Substitutions in a minibinder against Globodera rostochiensis major sperm protein 3

The site on major sperm protein 3 of Globodera rostochiensis posed a problem of mixed chemistry. Its strands and adjoining loops placed methionine, isoleucine and tyrosine side chains among charged groups, amides and backbone atoms. A binder had to cover the nonpolar surface while leaving the polar groups either a partner or access to water.

The target sequence was: AQLPPEDIATMPAQKVVFNAPFDNKATYYVRIINPGTKRIGFAFKTTKPKRINMNPPNGVLGPKESVNVAISCDAFDPSSEDSKGDRVTVEWCNTPDPAAAAFKLEWFQGDGMVRRKNLPIEYNV

The starting binder, a helical protein of 91 residues, was: SKEEEIINEFFEKMTDEEAKEEIKLFVNQLIPQYGEKYREMIKNGKIDELIRIIIKRFIKNMGVSPKVFERYEKKVFEFLKKFLKEVLLNQ

The predicted pose of the binder on its target:
Amino acid sequence: AQLPPEDIATMPAQKVVFNAPFDNKATYYVRIINPGTKRIGFAFKTTKPKRINMNPPNGVLGPKESVNVAISCDAFDPSSEDSKGDRVTVEWCNTPDPAAAAFKLEWFQGDGMVRRKNLPIEYNV
Amino acid sequence: SKEEEIINEFFEKMTDEEAKEEIKLFVNQLIPQYGEKYREMIKNGKIDELIRIIIKRFIKNMGVSPKVFERYEKKVFEFLKKFLKEVLLNQ
């Protein structure tokens, strides 16, 4: 059986922020840090996949590795939709093969232990 | 917290060049939205004030302690002065 993955850190730790006006695409980087001893796979989700994008949306990180992920928000009219509760979520798990070089979605679909962290999106007006 | 410890340890192990790269990424993503305001501040002789604002926001946004970041602060300040003039004033 798989052990749960160790802690990660995100930079920023608390939230993703986009500043008004929202008439142009904006990007904020979130660094994912794997300080642990095992290789992990990570994947991002968002509540607004039509206008919030993550690049790369997933990947692998060996022990002590990190990566910057671009979180972008397309232009939108905040008065025309409910953006309250918008978030991105990073999920991560130990890779079954400690030498895995490439992300596999199947790691997140089985019985393995997956951890997750929510990063709320703040829209500064 | 454990996450704050992880972030501080990450910064403690960075080279000066890695720290410059991190803040360069932070600043570059702000330029499309705030570049005109930044350019105006520079033209009005407020580049040092702008740099201090940027560094303070960077530290807060990254979650690194000011004490841990202190090691890089002079080199990052000098880097940003050159970088902002280059990008915003073509110098």
């Amino acid at each position: 059986a798989q052990l749960p993955p160790e802690d990660i850190a995100t930079m920023p730790a608390q939230k993703v922020v986009f500043n008004a006006p929202f008439d142009n695409k904006a990007t904020y980087y979130v660094r994912i840090i794997n300080p642990g001893t095992k290789r992990i796979g990570f994947a991002f989700k968002t509540t607004k996949p039509k206008r919030i994008n993550m690049n790369p949306p997933n990947g692998v990180l060996g022990p002590k590795e990190s990566v910057n992920v671009a979180i972008s928000c397309d232009a939108f009219d905040p008065s025309s939709e409910d953006s309250k509760g918008d978030r991105v979520t990073v999920e991560w798990c130990n890779t079954p093969d400690p030498a895995a070089a490439a992300f596999k979605l199947e790691w997140f679909q089985g019985d393995g232990m997956v951890r997750r962290k929510n990063l709320p999106i703040e829209y500064n007006v | 917290s454990k996450e704050e410890e992880i972030i501080n340890e990450f910064f403690e192990k960075m080279t000066d060049e890695e720290a410059k790269e991190e803040i360069k990424l932070f600043v570059n993503q702000l330029i499309p939205q705030y570049g005109e305001k930044y350019r105006e501040m520079i033209k009005n002789g407020k580049i040092d004030e702008l740099i201090r604002i940027i560094i303070k926001r960077f530290i807060k946004n990254m979650g690194v302690s000011p004490k841990v970041f202190e090691r890089y602060e002079k080199k990052v300040f000098e880097f940003l002065k050159k970088f902002l003039k280059e990008v915003l004033l073509n110098q």

All structures and binding effects described here were predicted by computation, and none was measured in a laboratory. Each design was made from, and compared with, the parent sequence, meaning the best binder up to that point.

Design 1. F10D+Q29W changed two binder helices. In helix 1, F10 had rested against target M11, R31 and I33; in helix 2, Q29 had touched target Y28 and hydrogen-bonded to the Y29 backbone. When the pair was applied, predicted binding fell sharply. No reliable pose emerged, so neither new contacts nor the share of each substitution could be established.

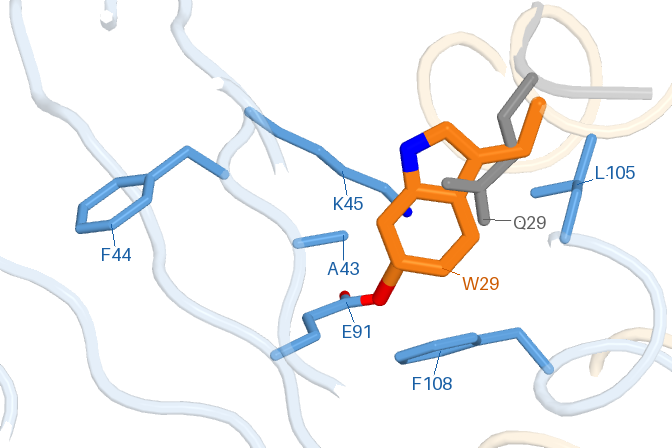
Q29W with the old binder overlaid on the new pose, showing the old side chain in gray, the new in orange, and target A43, F44, K45, E91, L105 and F108 in blue. Dashes in these pictures mark polar contacts in a single prediction; the description keeps to bonds found in a majority of the models.

Design 2. Q29L+Q33T replaced the glutamine beside target Y28 and another that grazed target P21. There was reason to expect binding to be neither stronger nor weaker. L29 kept the Y28 contact and made a backbone hydrogen bond to target N19, while T33 touched N19 and bonded to the target A20 backbone. These gains may have offset the lost bond to target Y29.

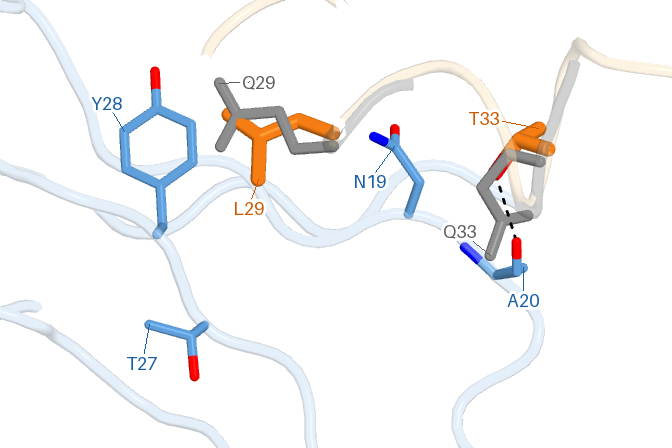
Q29L+Q33T near target N19, A20, T27 and Y28, with the old binder overlaid on the new pose.

Design 3. K2E+F10E replaced a lysine that barely reached target D7 and the ring lying against target M11, R31 and I33. Versus the parent sequence, it was predicted to bind far worse, and it could not be placed with confidence. Losing nonpolar surface while adding negative charge may have been too costly in this background.

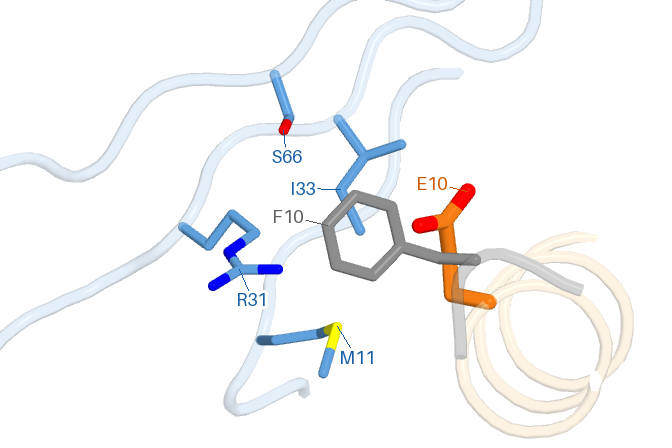
F10E with target M11, R31, I33 and S66.

Design 4. E22F+P32Q altered helix 2, where E22 had formed a salt bridge with target R31 and P32 had made no steady contact. With both applied, modelled binding went up, and this became the parent sequence. F22 lay against target M11 and R31, while Q32 only brushed target K25, A26 and T27. The ring plausibly covered the methionine and the arginine's hydrocarbon stem, although removing a helical proline could also have helped.

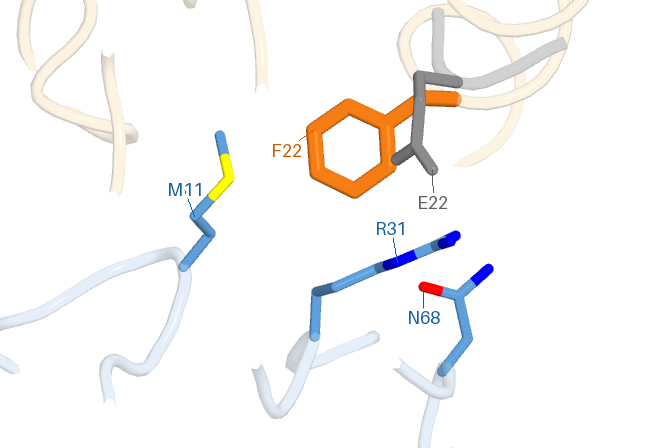
E22F with target M11, R31 and N68.

Design 5. I7F+Q29T replaced an isoleucine touching target M11 and a glutamine that, in this parent, touched target Y28 and bonded to the V17 backbone. Little change in binding was expected. F7 still met M11, and T29 contacted target T27 and Y28, bonding to the T27 backbone. The pose shifted, and helix 1 gained some contacts and lost others, apparently an even trade.

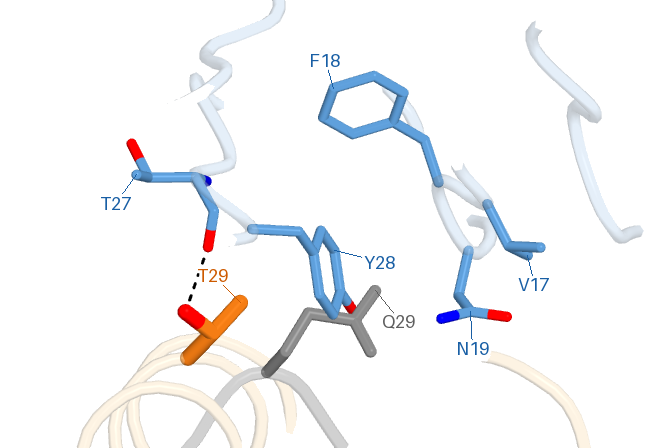
Q29T with target V17, F18, N19, T27 and Y28.

Design 6. Q29W alone replaced that glutamine, with its contacts to target Y28 and the V17 backbone. Versus the parent sequence, it was predicted to bind better, and it was carried forward. W29 preserved both interactions and also packed against V17, while binder F22 reached target N68. An indole probably suited this spot because it offered a broad nonpolar face and could still donate a hydrogen bond.

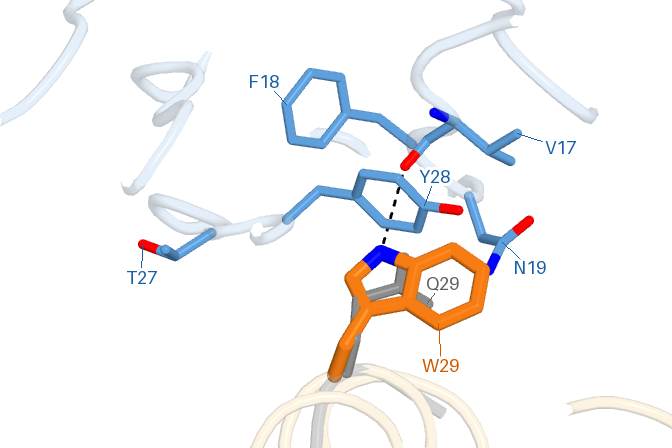
Q29W with target V17, F18, N19, T27 and Y28.

Design 7. L25F enlarged a helix 2 leucine that had touched target Y29 and N68. When it was applied, computed binding stayed about flat. F25 met the same two residues, and binder F11 gained contact with target M11, but the extra bulk seemed to offer no advantage.

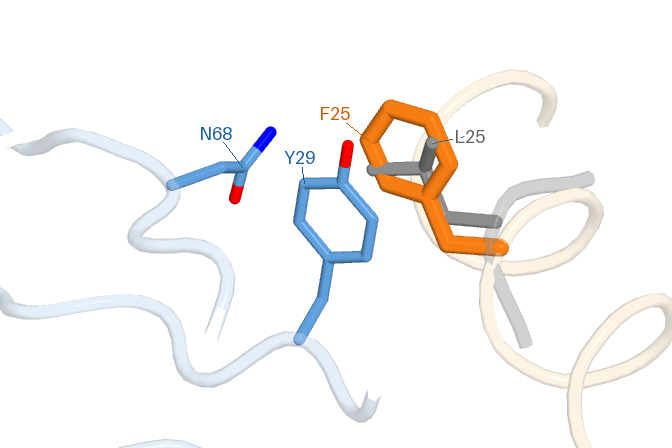
L25F with target Y29 and N68.

Design 8. L25I put a differently branched isomer at the same contact with target Y29 and N68. There was reason to expect much the same binding, and leucine stayed. I25 touched only Y29, binder F22 lost target N68, and W29 lost its bond to the target V17 backbone. Those particular interactions therefore appeared to contribute little.

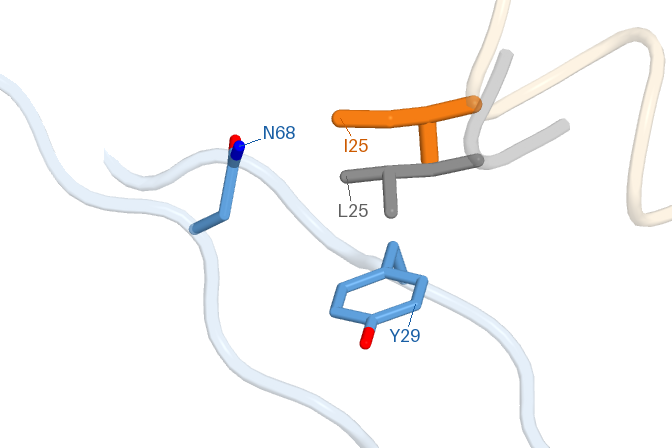
L25I with target Y29 and N68.

Design 9. F22E+Q33F replaced the ring against target M11, R31 and N68 and a glutamine hydrogen-bonded to target N19 and the A20 backbone. Compared with the parent sequence, it bound far worse in the model. E22 still touched M11, formed a salt bridge with R31 and bonded to N68; F33 lay against target F18, N19 and A26. The new polar interactions apparently could not repay the loss of the ring, the glutamine's bonds, or both.

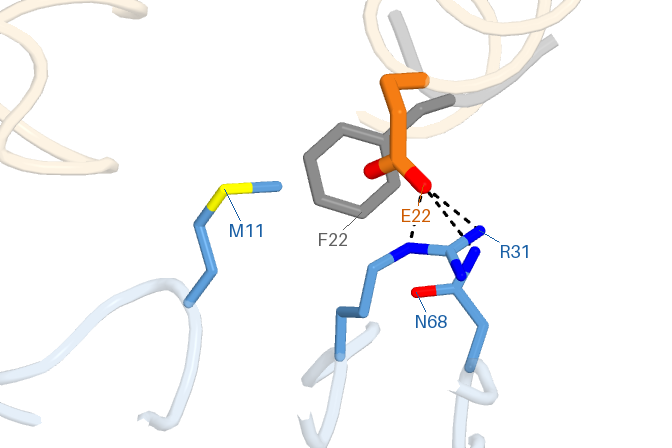
F22E with target M11, R31 and N68.

Design 10. M14Q+Q32L changed a loop methionine resting on target R31 and a glutamine bonded to the target T27 backbone. Once both were applied, predicted binding dropped steeply. There was no dependable pose to explain why, and either substitution could have been responsible.

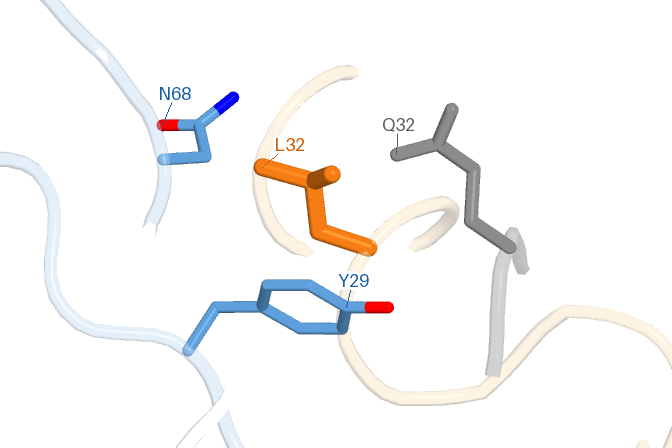
Q32L near target Y29 and N68, with the old binder overlaid on the new pose.

Design 11. M62N replaced a helix 3 methionine that had covered target M11 and P12. The substitution was expected to make binding weaker. N62 kept only M11, and binder F10 lost target R31, although binder N61 gained a hydrogen bond to target Y28. A short amide was probably a poorer cover for this nonpolar patch.

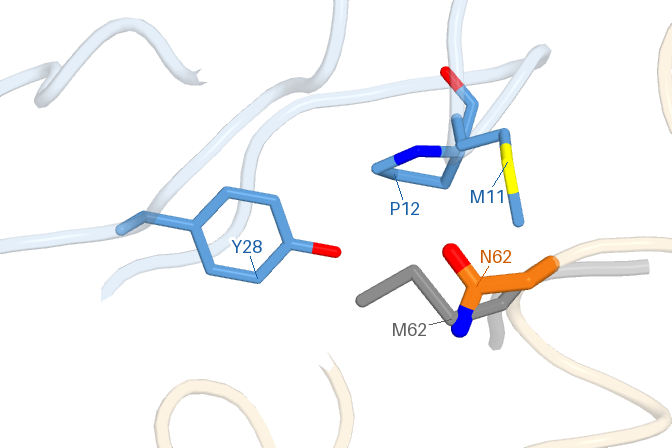
M62N with target M11, P12 and Y28.

Design 12. E3F replaced a helix 1 glutamate that had touched target A9 and A13, bonded to the T10 backbone and formed a salt bridge with K117. Versus the parent sequence, predicted binding was far worse, and the binder's placement was uncertain. A phenyl ring could supply neither polar interaction, which likely explained the loss.

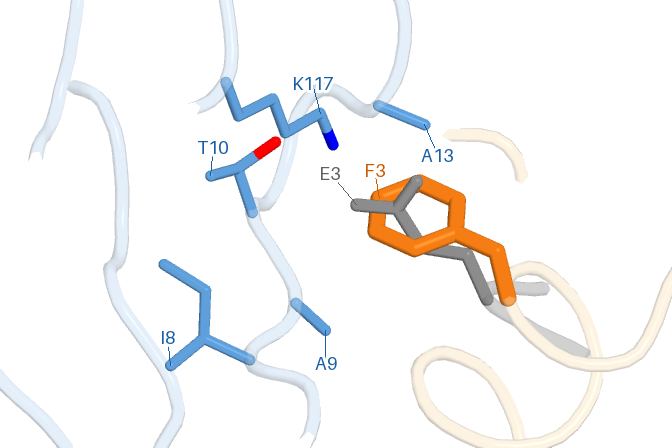
E3F with target I8, A9, T10, A13 and K117.

Design 13. F22N+Q32A changed the ring against target M11, R31 and N68 and the glutamine bonded to the target T27 backbone. With these substitutions, computed binding went far down, and no trustworthy pose remained. Loss of nonpolar cover at position 22 was a plausible cause, but its effect was not separated from that of Q32A.

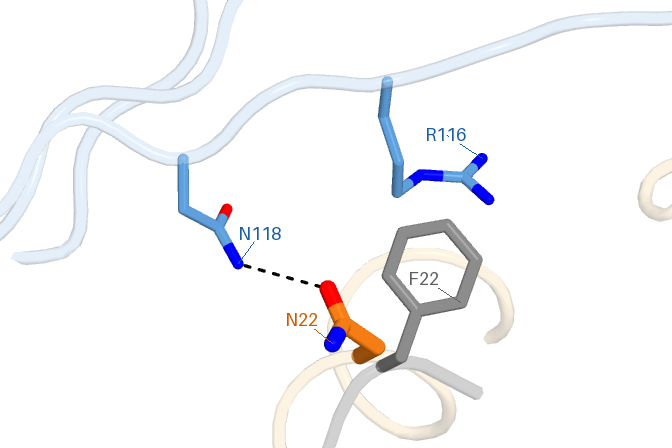
F22N near target R116 and N118, with the old binder overlaid on the new pose.

Design 14. Q33F+M62G replaced the glutamine bonded to target N19 and A20 and the methionine over target M11 and P12. There was reason to expect much weaker binding. F33 rested on target N19 and A26, whereas G62 scarcely reached target M11, P12 and A13. As in design 11, uncovering that patch probably hurt, and glycine may also have loosened helix 3.

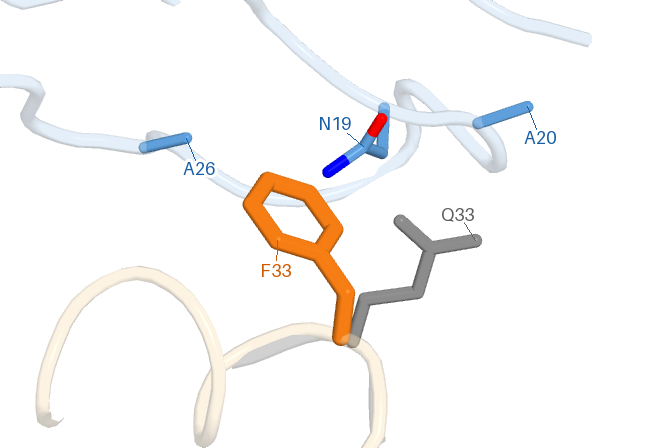
Q33F with target N19, A20 and A26.

Design 15. W29L replaced the indole that had lain against target V17 and Y28 and bonded to the V17 backbone. Against the parent sequence, it was modelled to bind far worse. L29 touched target T27 and Y28 but lost V17 entirely. Hydrophobicity alone thus seemed insufficient without the reach and breadth of tryptophan.

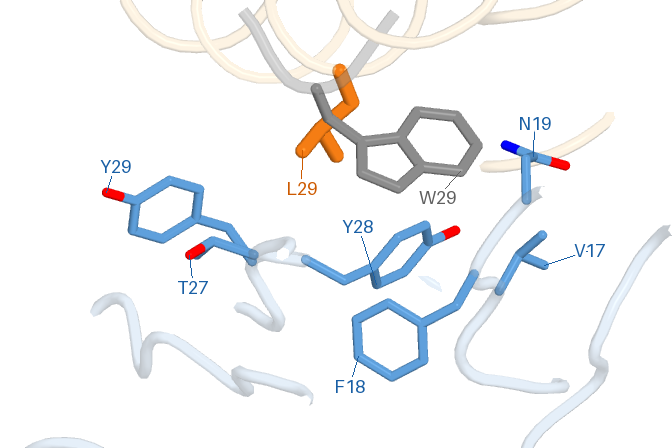
W29L with target V17, F18, N19, T27, Y28 and Y29.

Design 16. F10Y+M62D changed the ring touching target M11, R31, I33 and S66 and the methionine over target M11 and P12. When both were applied, predicted binding fell greatly. Y10 kept those contacts and added hydrogen bonds to R31 and S66, while D62 lost P12. A charge beside the nonpolar patch was the likelier cause, given the other position 62 variants, though F10Y was not tested alone.

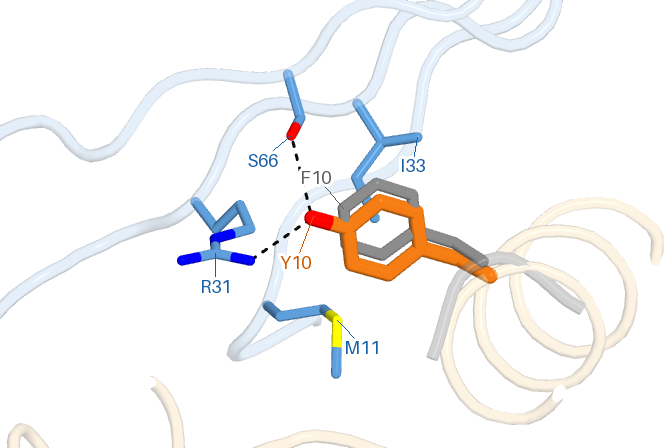
F10Y with target M11, R31, I33 and S66.

Design 17. I7Y+F22T replaced two residues touching target M11, of which F22 had also met target R31 and N68. Binding was expected to be much weaker, and no pose could be assigned confidently. The result matched the other designs that removed F22, although a cost from Y7 could not be excluded.

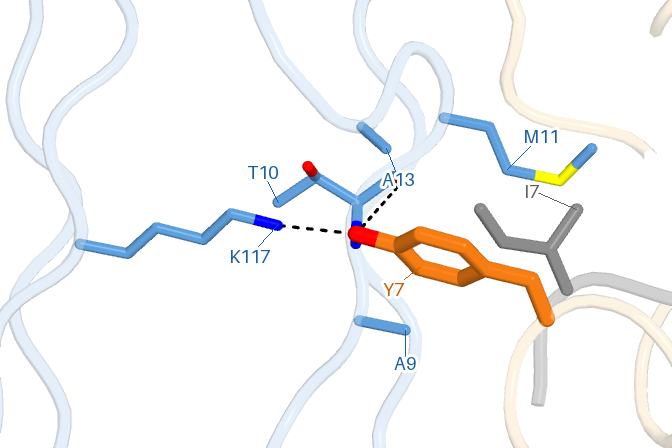
I7Y with target A9, T10, M11, A13 and K117.

Design 18. F10D alone replaced the ring against target M11, R31, I33 and S66. Versus the parent sequence, it was predicted to bind better, and it was carried forward. D10 formed a salt bridge with R31, bonded to S66 and still touched I33, while binder F11 picked up target M11. The same substitution had accompanied Q29W in design 1, where the binder still carried E22 and P32. One inference was that two acids had competed for R31 there, whereas F22 now supplied nonpolar cover and left the charge pairing to D10.

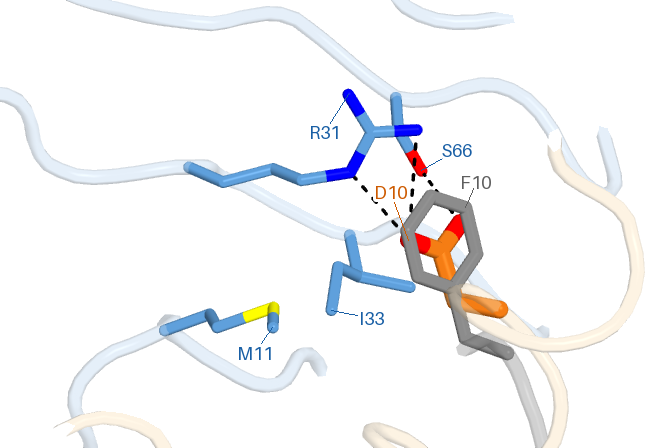
F10D with target M11, R31, I33 and S66.

Design 19. Q33F alone replaced the glutamine that had touched and hydrogen-bonded to target N19. With it applied, modelled binding stayed roughly level, and the parent sequence was retained. F33 lay against target F18, N19 and A26, apparently trading the hydrogen bond for packing of similar worth. This pointed to F22E and M62G as the main liabilities in designs 9 and 14, although their parent had differed.

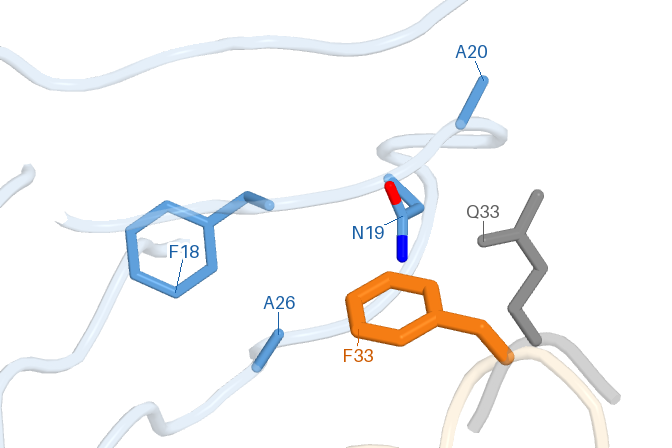
Q33F with target F18, N19, A20 and A26.

The best binder overall was design 18, which carried F10D+E22F+Q29W+P32Q. It was predicted to bind far better than the starting binder, with a confidently modelled interface.

Its sequence was: SKEEEIINEDFEKMTDEEAKEFIKLFVNWLIQQYGEKYREMIKNGKIDELIRIIIKRFIKNMGVSPKVFERYEKKVFEFLKKFLKEVLLNQ

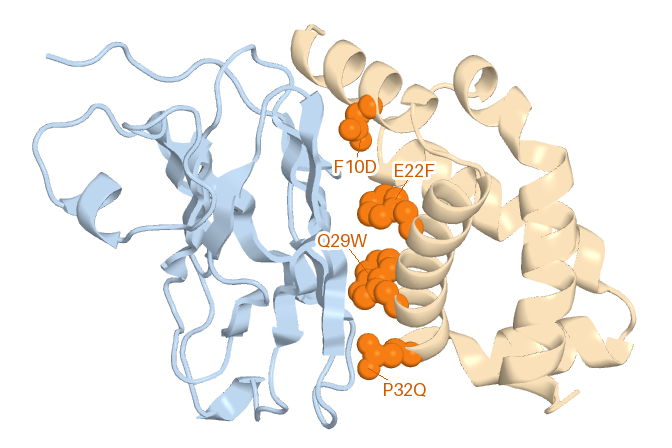
The whole final complex, with the target in pale blue, the binder in pale orange and the side chains that differed from the start as orange spheres.

The predictions favored nonpolar cover around target M11, flanked by acids paired with the target's basic residues. On binder helix 1, that meant glutamate at position 3 for target K117 and the T10 backbone, and aspartate at position 10 for target R31 and S66. On helix 2, they favored phenylalanine at position 22, introduced together with Q32, over target M11 and R31, and tryptophan at position 29 across target V17 and Y28. On helix 3, they favored methionine at position 62 over target M11 and P12. Binder positions 25 and 33 were more permissive: the first accepted isoleucine or phenylalanine, and the second phenylalanine, with little predicted change.

The predictions argued against a phenyl ring at binder position 3, leucine in place of W29, and small or polar residues at positions 22 and 62. They also argued against treating an acid at position 10 as independent of its neighbors. The favored arrangement gave target R31 a single acidic partner, with an aromatic ring alongside it covering target M11.